# Designing a minibinder for a Rhodobacterales acyl dehydratase

Target, acyl dehydratase from Rhodobacterales: MLAESLASLDRRVSDWVAVGADRVRGFADTTEDWQFIHLDPERAAETPFGGAIAHGFLTLSLLAPMSDSALVGVFPEAAQRVNYGFDHIRFVAPVPVGARLRAVFLVAEVEEGEGWIDVHWDVTVEIEGANRPALVAQWIVRVYLVGESEGERNEDE

Starting binder: SMVLDEFKKVVDEAIKKNGKADYKEIVDKYLKKGLSKDEIFDVLNERKQSLFESGAFKKDPRVKFVQSAIDRVFQ

Here is the predicted structure of the unmutated complex.
Amino acid sequence: MLAESLASLDRRVSDWVAVGADRVRGFADTTEDWQFIHLDPERAAETPFGGAIAHGFLTLSLLAPMSDSALVGVFPEAAQRVNYGFDHIRFVAPVPVGARLRAVFLVAEVEEGEGWIDVHWDVTVEIEGANRPALVAQWIVRVYLVGESEGERNEDE
Amino acid sequence: SMVLDEFKKVVDEAIKKNGKADYKEIVDKYLKKGLSKDEIFDVLNERKQSLFESGAFKKDPRVKFVQSAIDRVFQ
């Protein structure tokens, strides 16, 4: 059963994702957060950050692709995974523009309902070469199991 | 530091007692003893991750103690 396998899942680690200047600029343009600390390396170098940093929300948004790479083979192909919420989010350390990030996923809880499973992930986003994470979070992903009956037809005989 | 090591021992004892400890008193005491919020958070978060890695869930009293202590740090 999917819920039982999730409850016993060992820690999962995503691929590295680069947070380069072009990605930061694209996020700034999309979200209209053009603060100089993200976009102007020279001015940012004069701040306590010592250089340009990525938006905290950009780091958070990257949980989607990081979960995809970390959780290969964990869910049935037909399962629909929906961002359902967070219990906690803490932005711990600034992410330098140009850094690489990865996420570590641990199961904190599995809840079942009619046709769905909520997975509560304990998530740590690591910065390559850093001692402190970019962020920590408790992320709730709802998994809908709607495709099971469509894809499972056995041929007797 | 010696104060940080003392804090780690107090947290580990609380976890050994199945989370049966006053998280408010512990956090407030070590803030008063000079630990930063970041130092306290880092210790608590590492223990939380260790509990999850060992198979504990968020409803586990040990996890609840650690999470409540984290929440106290930032209230």
């Amino acid at each position: 059963m999917l819920a039982e396998s999730l409850a016993s899942l060992d820690r999962r680690v995503s691929d590295w994702v680069a947070v380069g200047a072009d990605r930061v600029r694209g996020f700034a343009d999309t979200t209209e957060d053009w603060q100089f600390i993200h976009l102007d390396p020279e001015r940012a170098a004069e701040t306590p950050f010592g250089g340009a940093i990525a938006h905290g929300f950009l780091t958070l948004s990257l949980l989607a692709p990081m979960s995809d790479s970390a959780l290969v083979g964990v869910f049935p192909e037909a399962a629909q995974r929906v961002n359902y919420g967070f219990d906690h989010i803490r932005f711990v350390a600034p992410v330098p523009v140009g850094a690489r990030l990865r996420a570590v996923f641990l199961v904190a809880e599995v809840e079942e309902g009619e046709g769905w499973i909520d997975v509560h992930w304990d998530v740590t986003v690591e910065i390559e070469g850093a001692n402190r994470p970019a962020l920590v979070a408790q992320w709730i992903v709802r998994v809908y199991l709607v495709g099971e009956s469509e894809g499972e037809r056995n041929e007797d005989e | 530091s010696m104060v940080l090591d003392e804090f780690k021992k107090v947290v580990d004892e609380a976890i050994k007692k199945n989370g049966k400890a006053d998280y408010k008193e512990i956090v407030d005491k070590y803030l008063k003893k000079g630990l930063s919020k970041d130092e306290i958070f880092d210790v608590l978060n590492e223990r939380k991750q260790s509990l999850f890695e060992s198979g504990a869930f968020k409803k586990d009293p040990r996890v609840k103690f650690v999470q409540s202590a984290i929440d106290r740090v930032f209230q």

All structures and binding effects here are computed predictions that only experiments could confirm.

## Helix 3 and the adjoining loop

Binder Q49, on helix 3, hydrogen-bonds to target T124. Does Q49M improve predicted binding? No, it is roughly neutral, so the starting sequence remains the working design. Methionine gives up the hydrogen bond and lies against target V104 and L106, plausibly an even trade of polar for nonpolar contact. Elsewhere, binder K58 gains a salt bridge to target E109, while binder D42 loses one to target R132.

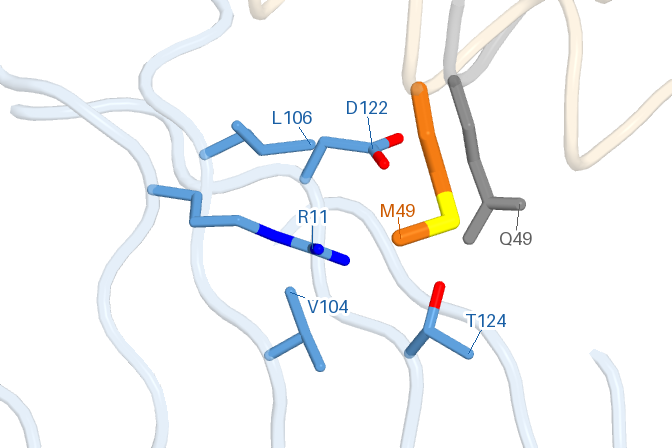
Q49M near target V104, L106 and T124, with the old side chain gray, the new one orange and target residues blue. Only one of the repeated predictions is pictured each time, with dashes for its possible hydrogen bonds; only those that persist from model to model count as bonds in the text.

In the binder's loop, F57 rests against target A7, A108 and E109. With F57H, is modelled binding tightened or loosened? Loosened, by the look of it. Histidine only grazes A108 and E109 and loses A7. A smaller, more polar ring probably covers these alanines less well.

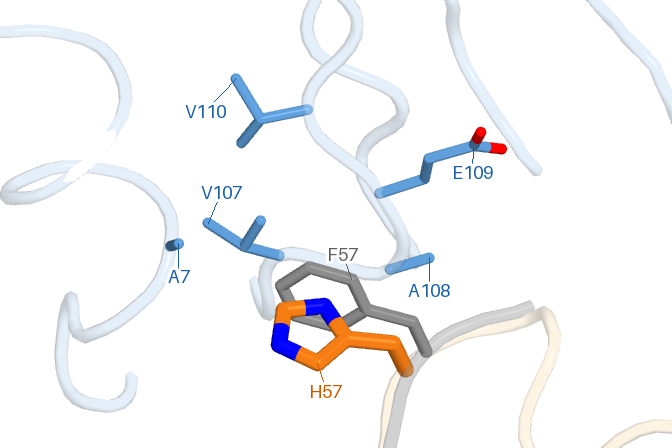
F57H beside target A7, A108 and E109.

## Helix 4 and the charged contacts

On binder helix 4, Q67 leans on target H88, which binder D71 just brushes. Which is predicted to bind more strongly, Q67S/D71S or the working design? The working design, by a wide margin. The variant cannot be placed reliably on the target. Serine may be too short to reach H88, though the effects of the two swaps cannot be separated.

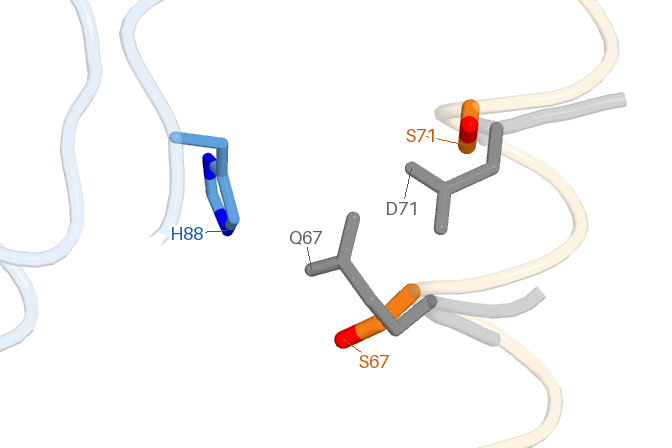
Q67S/D71S beside target H88.

Binder D42 forms a salt bridge with target R132. Binder K58 pairs with target D87, touches target E109, and hydrogen-bonds to target H120 and, backbone to backbone, A108. Does D42N/K58M improve predicted binding? No, it makes it far worse. No dependable bound arrangement emerges. Both swaps remove a charge, but the lysine is the likelier loss, since methionine cannot replace its polar side-chain contacts.

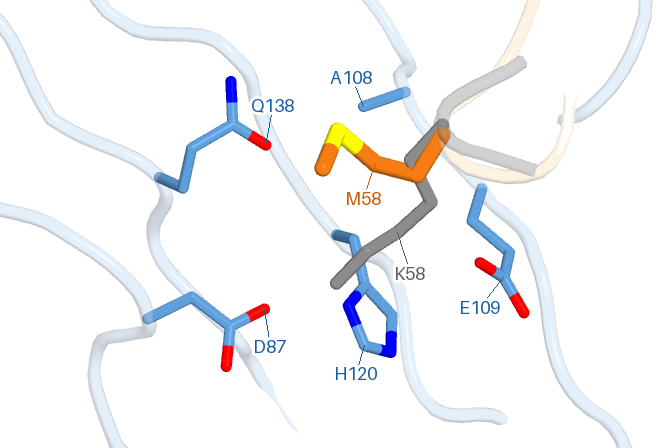
K58M, overlaid on the working design's pose, with target D87, A108, E109 and H120.

Binder K48 makes a salt bridge with target D122. Is K48E expected to tighten or loosen binding? To loosen it, and the variant's position on the target is uncertain. Reversing the charge probably turns attraction to D122 into repulsion.

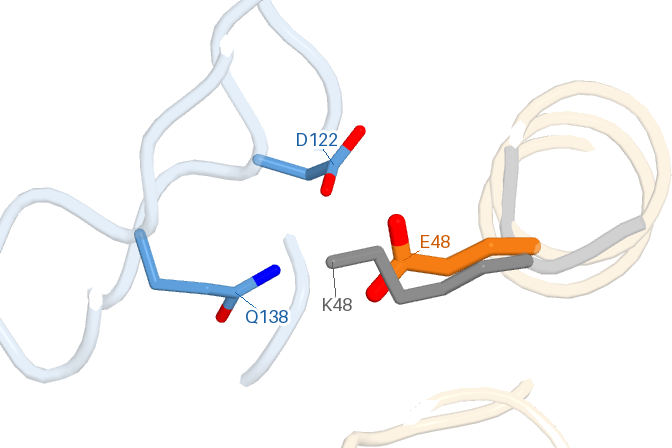
K48E near target D122 and Q138.

## The target's strands and neighbouring loops

Binder F52 sits on target strand residues L106, A108 and D122, and binder F74 lies against target R90. Rank F52Y/F74L against the working design: which has the stronger computed binding? The variant appears stronger and becomes the working design.

Y52 keeps the ring's contacts and adds a hydrogen bond to target Q138. L74 touches target R90 and V92 and makes a backbone hydrogen bond to R90. Other contacts shift too: binder N45 replaces Q49 as the partner of target T124, and binder D42 loses its salt bridge. Either swap, or both, could account for the gain.

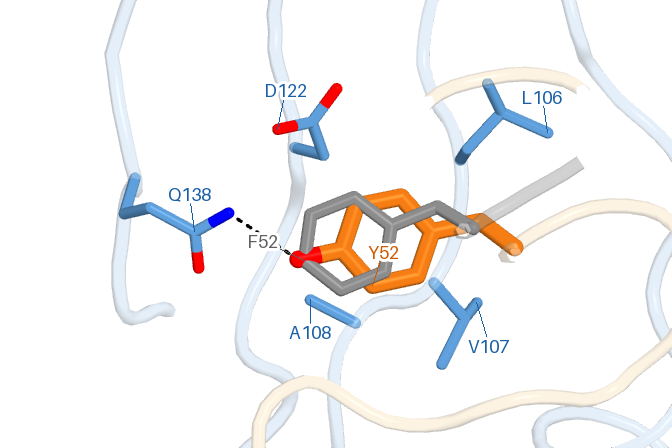
F52Y among target L106, A108, D122 and Q138.

Next to Y52 and its bond to target Q138, binder E53 touches target L106 and forms a salt bridge with target R11, close to the like charge of target D10. Does Y52F/E53H improve predicted binding? No, it weakens it greatly, leaving no trustworthy model of the complex. The pair removes both the tyrosine hydroxyl and the charge that attracts R11, and either loss may contribute.

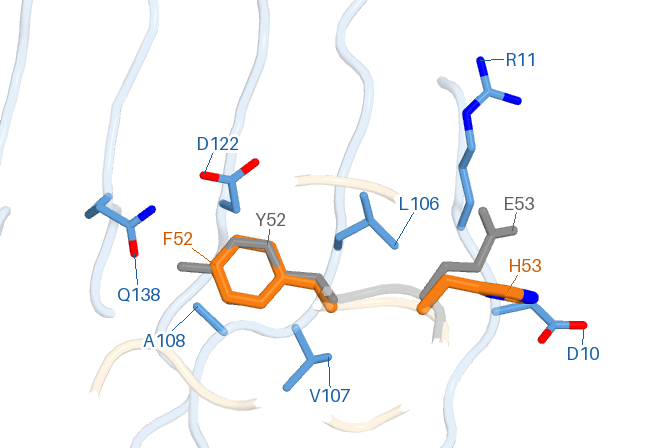
Y52F/E53H with target D10, R11, L106 and Q138.

E53Q alone neutralizes the binder side chain that lies by target D10 and R11. Is modelled binding tightened or loosened? Loosened, it seems. Glutamine hydrogen-bonds to D10 and the backbone of R11, but the salt bridge is gone, as is the bond from binder N45 to target T124. Attraction to R11 apparently outweighs any repulsion from D10.

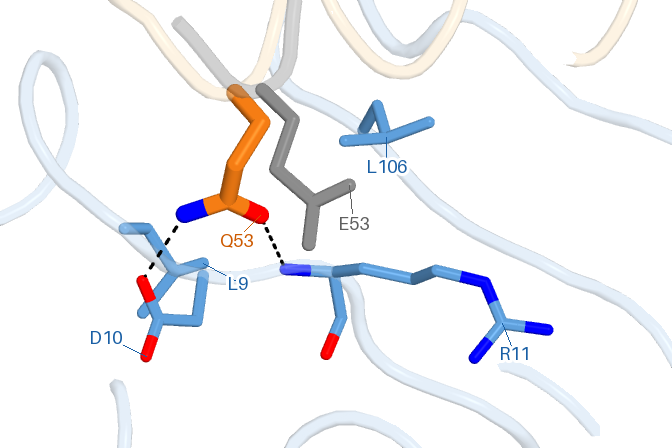
E53Q beside target D10, R11 and L106.

Binder D38 forms a salt bridge with target R132, while binder Y52 covers target L106, A108 and D122. Which is expected to bind more strongly, D38W/Y52R or the working design? The working design, by far. The variant's contacts cannot be modelled with confidence. Tryptophan cannot keep the salt bridge, and arginine probably suits the nonpolar L106 and A108 less well than a ring does.

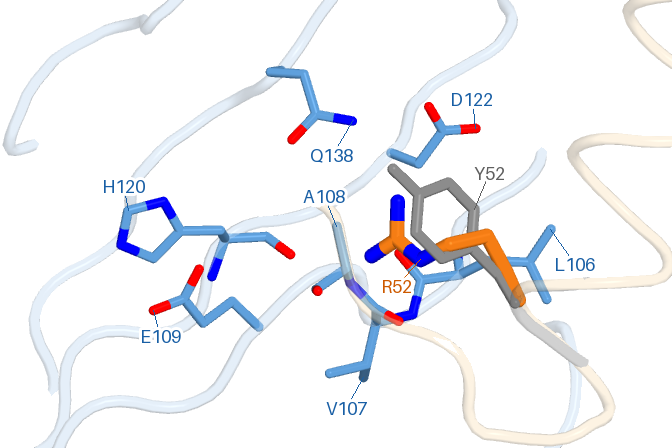
Y52R, overlaid on the working design's pose, near target L106, A108 and D122.

## The edges near target N131 and H88

Binder D42 now makes only glancing contact with target N131. Does D42L improve predicted binding? Yes, and the swap joins the working design. Leucine also just skims N131, so the contacts do not explain the gain. One possibility is that leucine, which favors helices more than aspartate does, steadies helix 3.

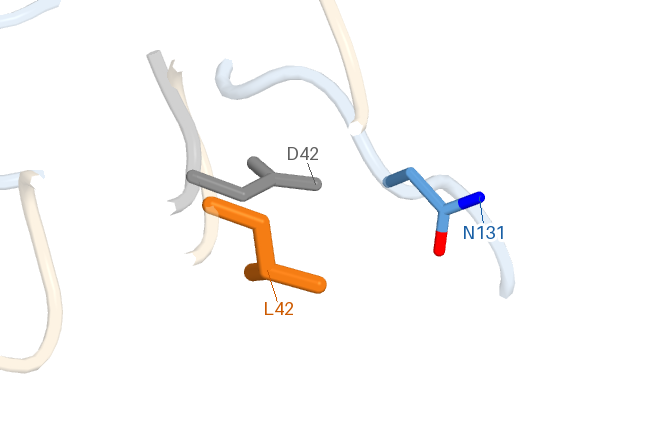
D42L next to target N131.

Binder Q67 lightly touches target H88 and D122 at this stage. With Q67W, is computed binding tightened or loosened? Sharply loosened, with no reliable placement on the target. The bulky indole may not fit here, as a light contact need not mean there is spare room.

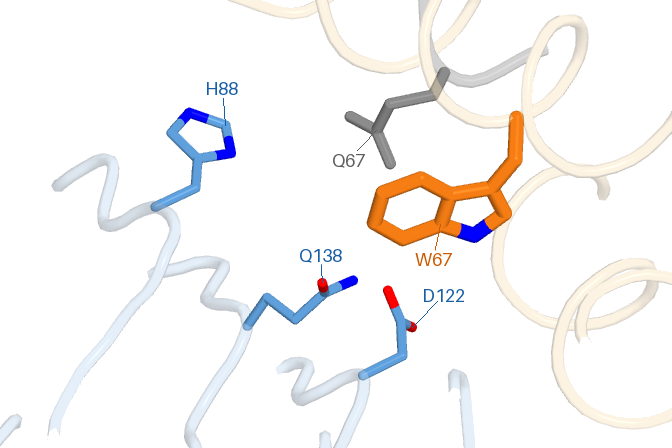
Q67W, overlaid on the working design's pose, with target H88, D122 and Q138.

## Along the binder's helices

Binder D38 and E53 form salt bridges with target R132 and R11, respectively. Rank D38Q/E53D against the working design: which is predicted to hold the target more tightly? The working design, by a large margin. Q38 still touches R132 but has no charge to pair with it. D53 keeps its salt bridge yet no longer nestles against R11 and target L106. Lost charge at one site and lost reach at the other may both matter.

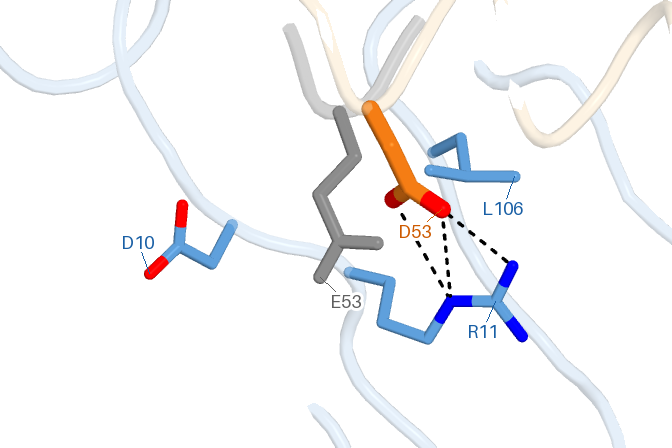
E53D near target D10, R11 and L106.

Binder Q49 and Y52 both rest on target L106, and the tyrosine also meets target A108 and D122. Does Q49S/Y52F improve modelled binding? No, it makes it worse. Both new residues keep those partners, and the tyrosine's bond to target Q138 is already absent from the working design, so the contacts leave this result unexplained.

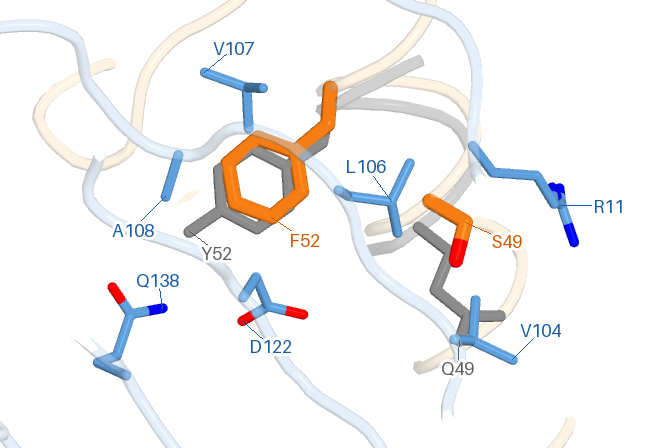
Q49S/Y52F with target L106, A108, D122 and Q138.

Binder N45 hydrogen-bonds to target T124. With N45H, is predicted binding tightened or loosened? Tightened, by the look of it, and the swap is carried forward. Histidine keeps the hydrogen bond and also presses against T124, while binder F41 regains contact with target V92. The ring probably helps by adding contact surface without sacrificing the polar interaction.

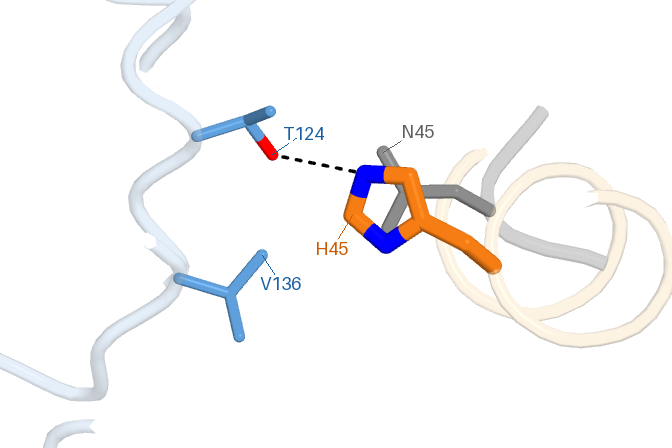
N45H beside target T124 and V136.

Binder D71 grazes target R90, while binder L74 lies against that arginine and makes a backbone hydrogen bond to it. Which has the stronger computed binding, D71E/L74S or the working design? The working design does. E71 finds no lasting partner, and S74 hydrogen-bonds to R90 without leucine's close packing. That lost nonpolar contact is a plausible cause, though neither swap is tested alone.

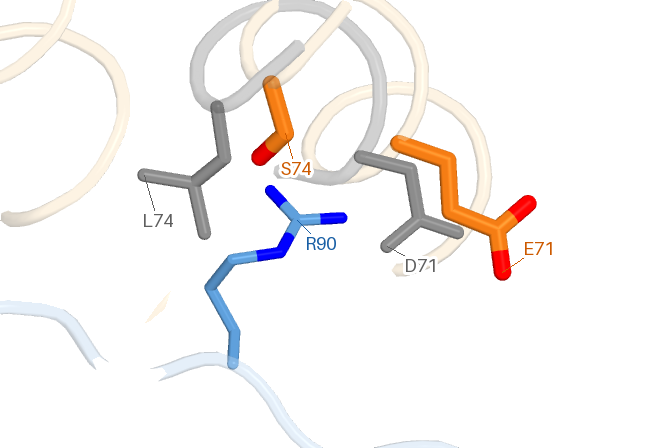
D71E/L74S beside target R90.

Binder E53 lies against target R11 and L106 and pairs with the arginine's charge. Does E53L improve predicted binding? No, it makes it much worse. Leucine touches both residues but cannot form the salt bridge. Together with E53Q, this suggests that neither packing nor neutral hydrogen bonds can replace the negative charge here.

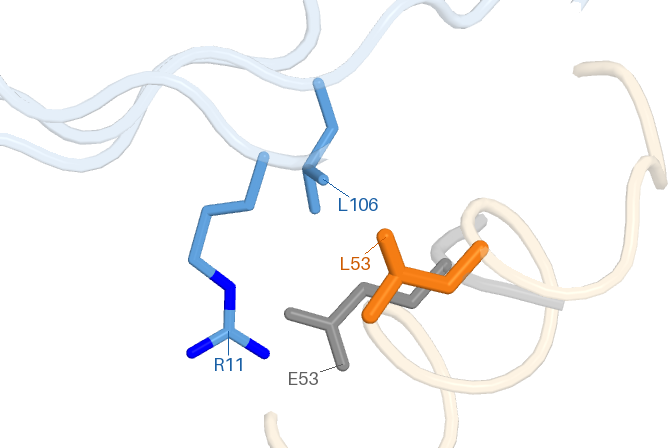
E53L with target R11 and L106.

## The interface as a whole

The best design carries D42L/N45H/F52Y/F74L. Its interface is modelled with confidence, and it is predicted to bind far better than the starting binder.

Final binder: SMVLDEFKKVVDEAIKKNGKADYKEIVDKYLKKGLSKDEIFLVLHERKQSLYESGAFKKDPRVKFVQSAIDRVLQ

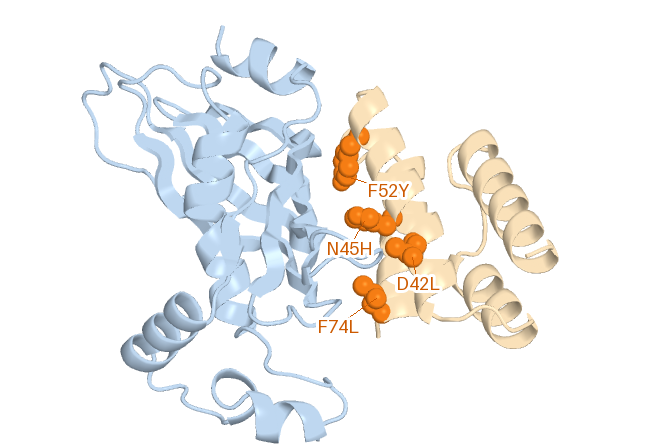
The final complex, with the target pale blue, the binder pale orange and the side chains changed by D42L/N45H/F52Y/F74L as orange spheres.

The predictions favor a binder that covers the target's strands and matches the charges among and around them. The clearest preferences are glutamate at binder position 53 for target R11, lysine at 48 for target D122, and phenylalanine at 57 against target A7 and A108. Histidine is favored at 45, where it both touches and hydrogen-bonds to target T124, and leucine at 42 for less evident reasons.

Paired swaps give more tentative support to aspartate at binder position 38 for target R132, lysine at 58 for target D87 and E109, tyrosine at 52 over target L106 and A108, and leucine at 74 beside target R90. The predictions argue against neutralizing or reversing these charges, putting a polar ring at 57 or tryptophan at 67 and, less certainly, trimming contact residues to serine.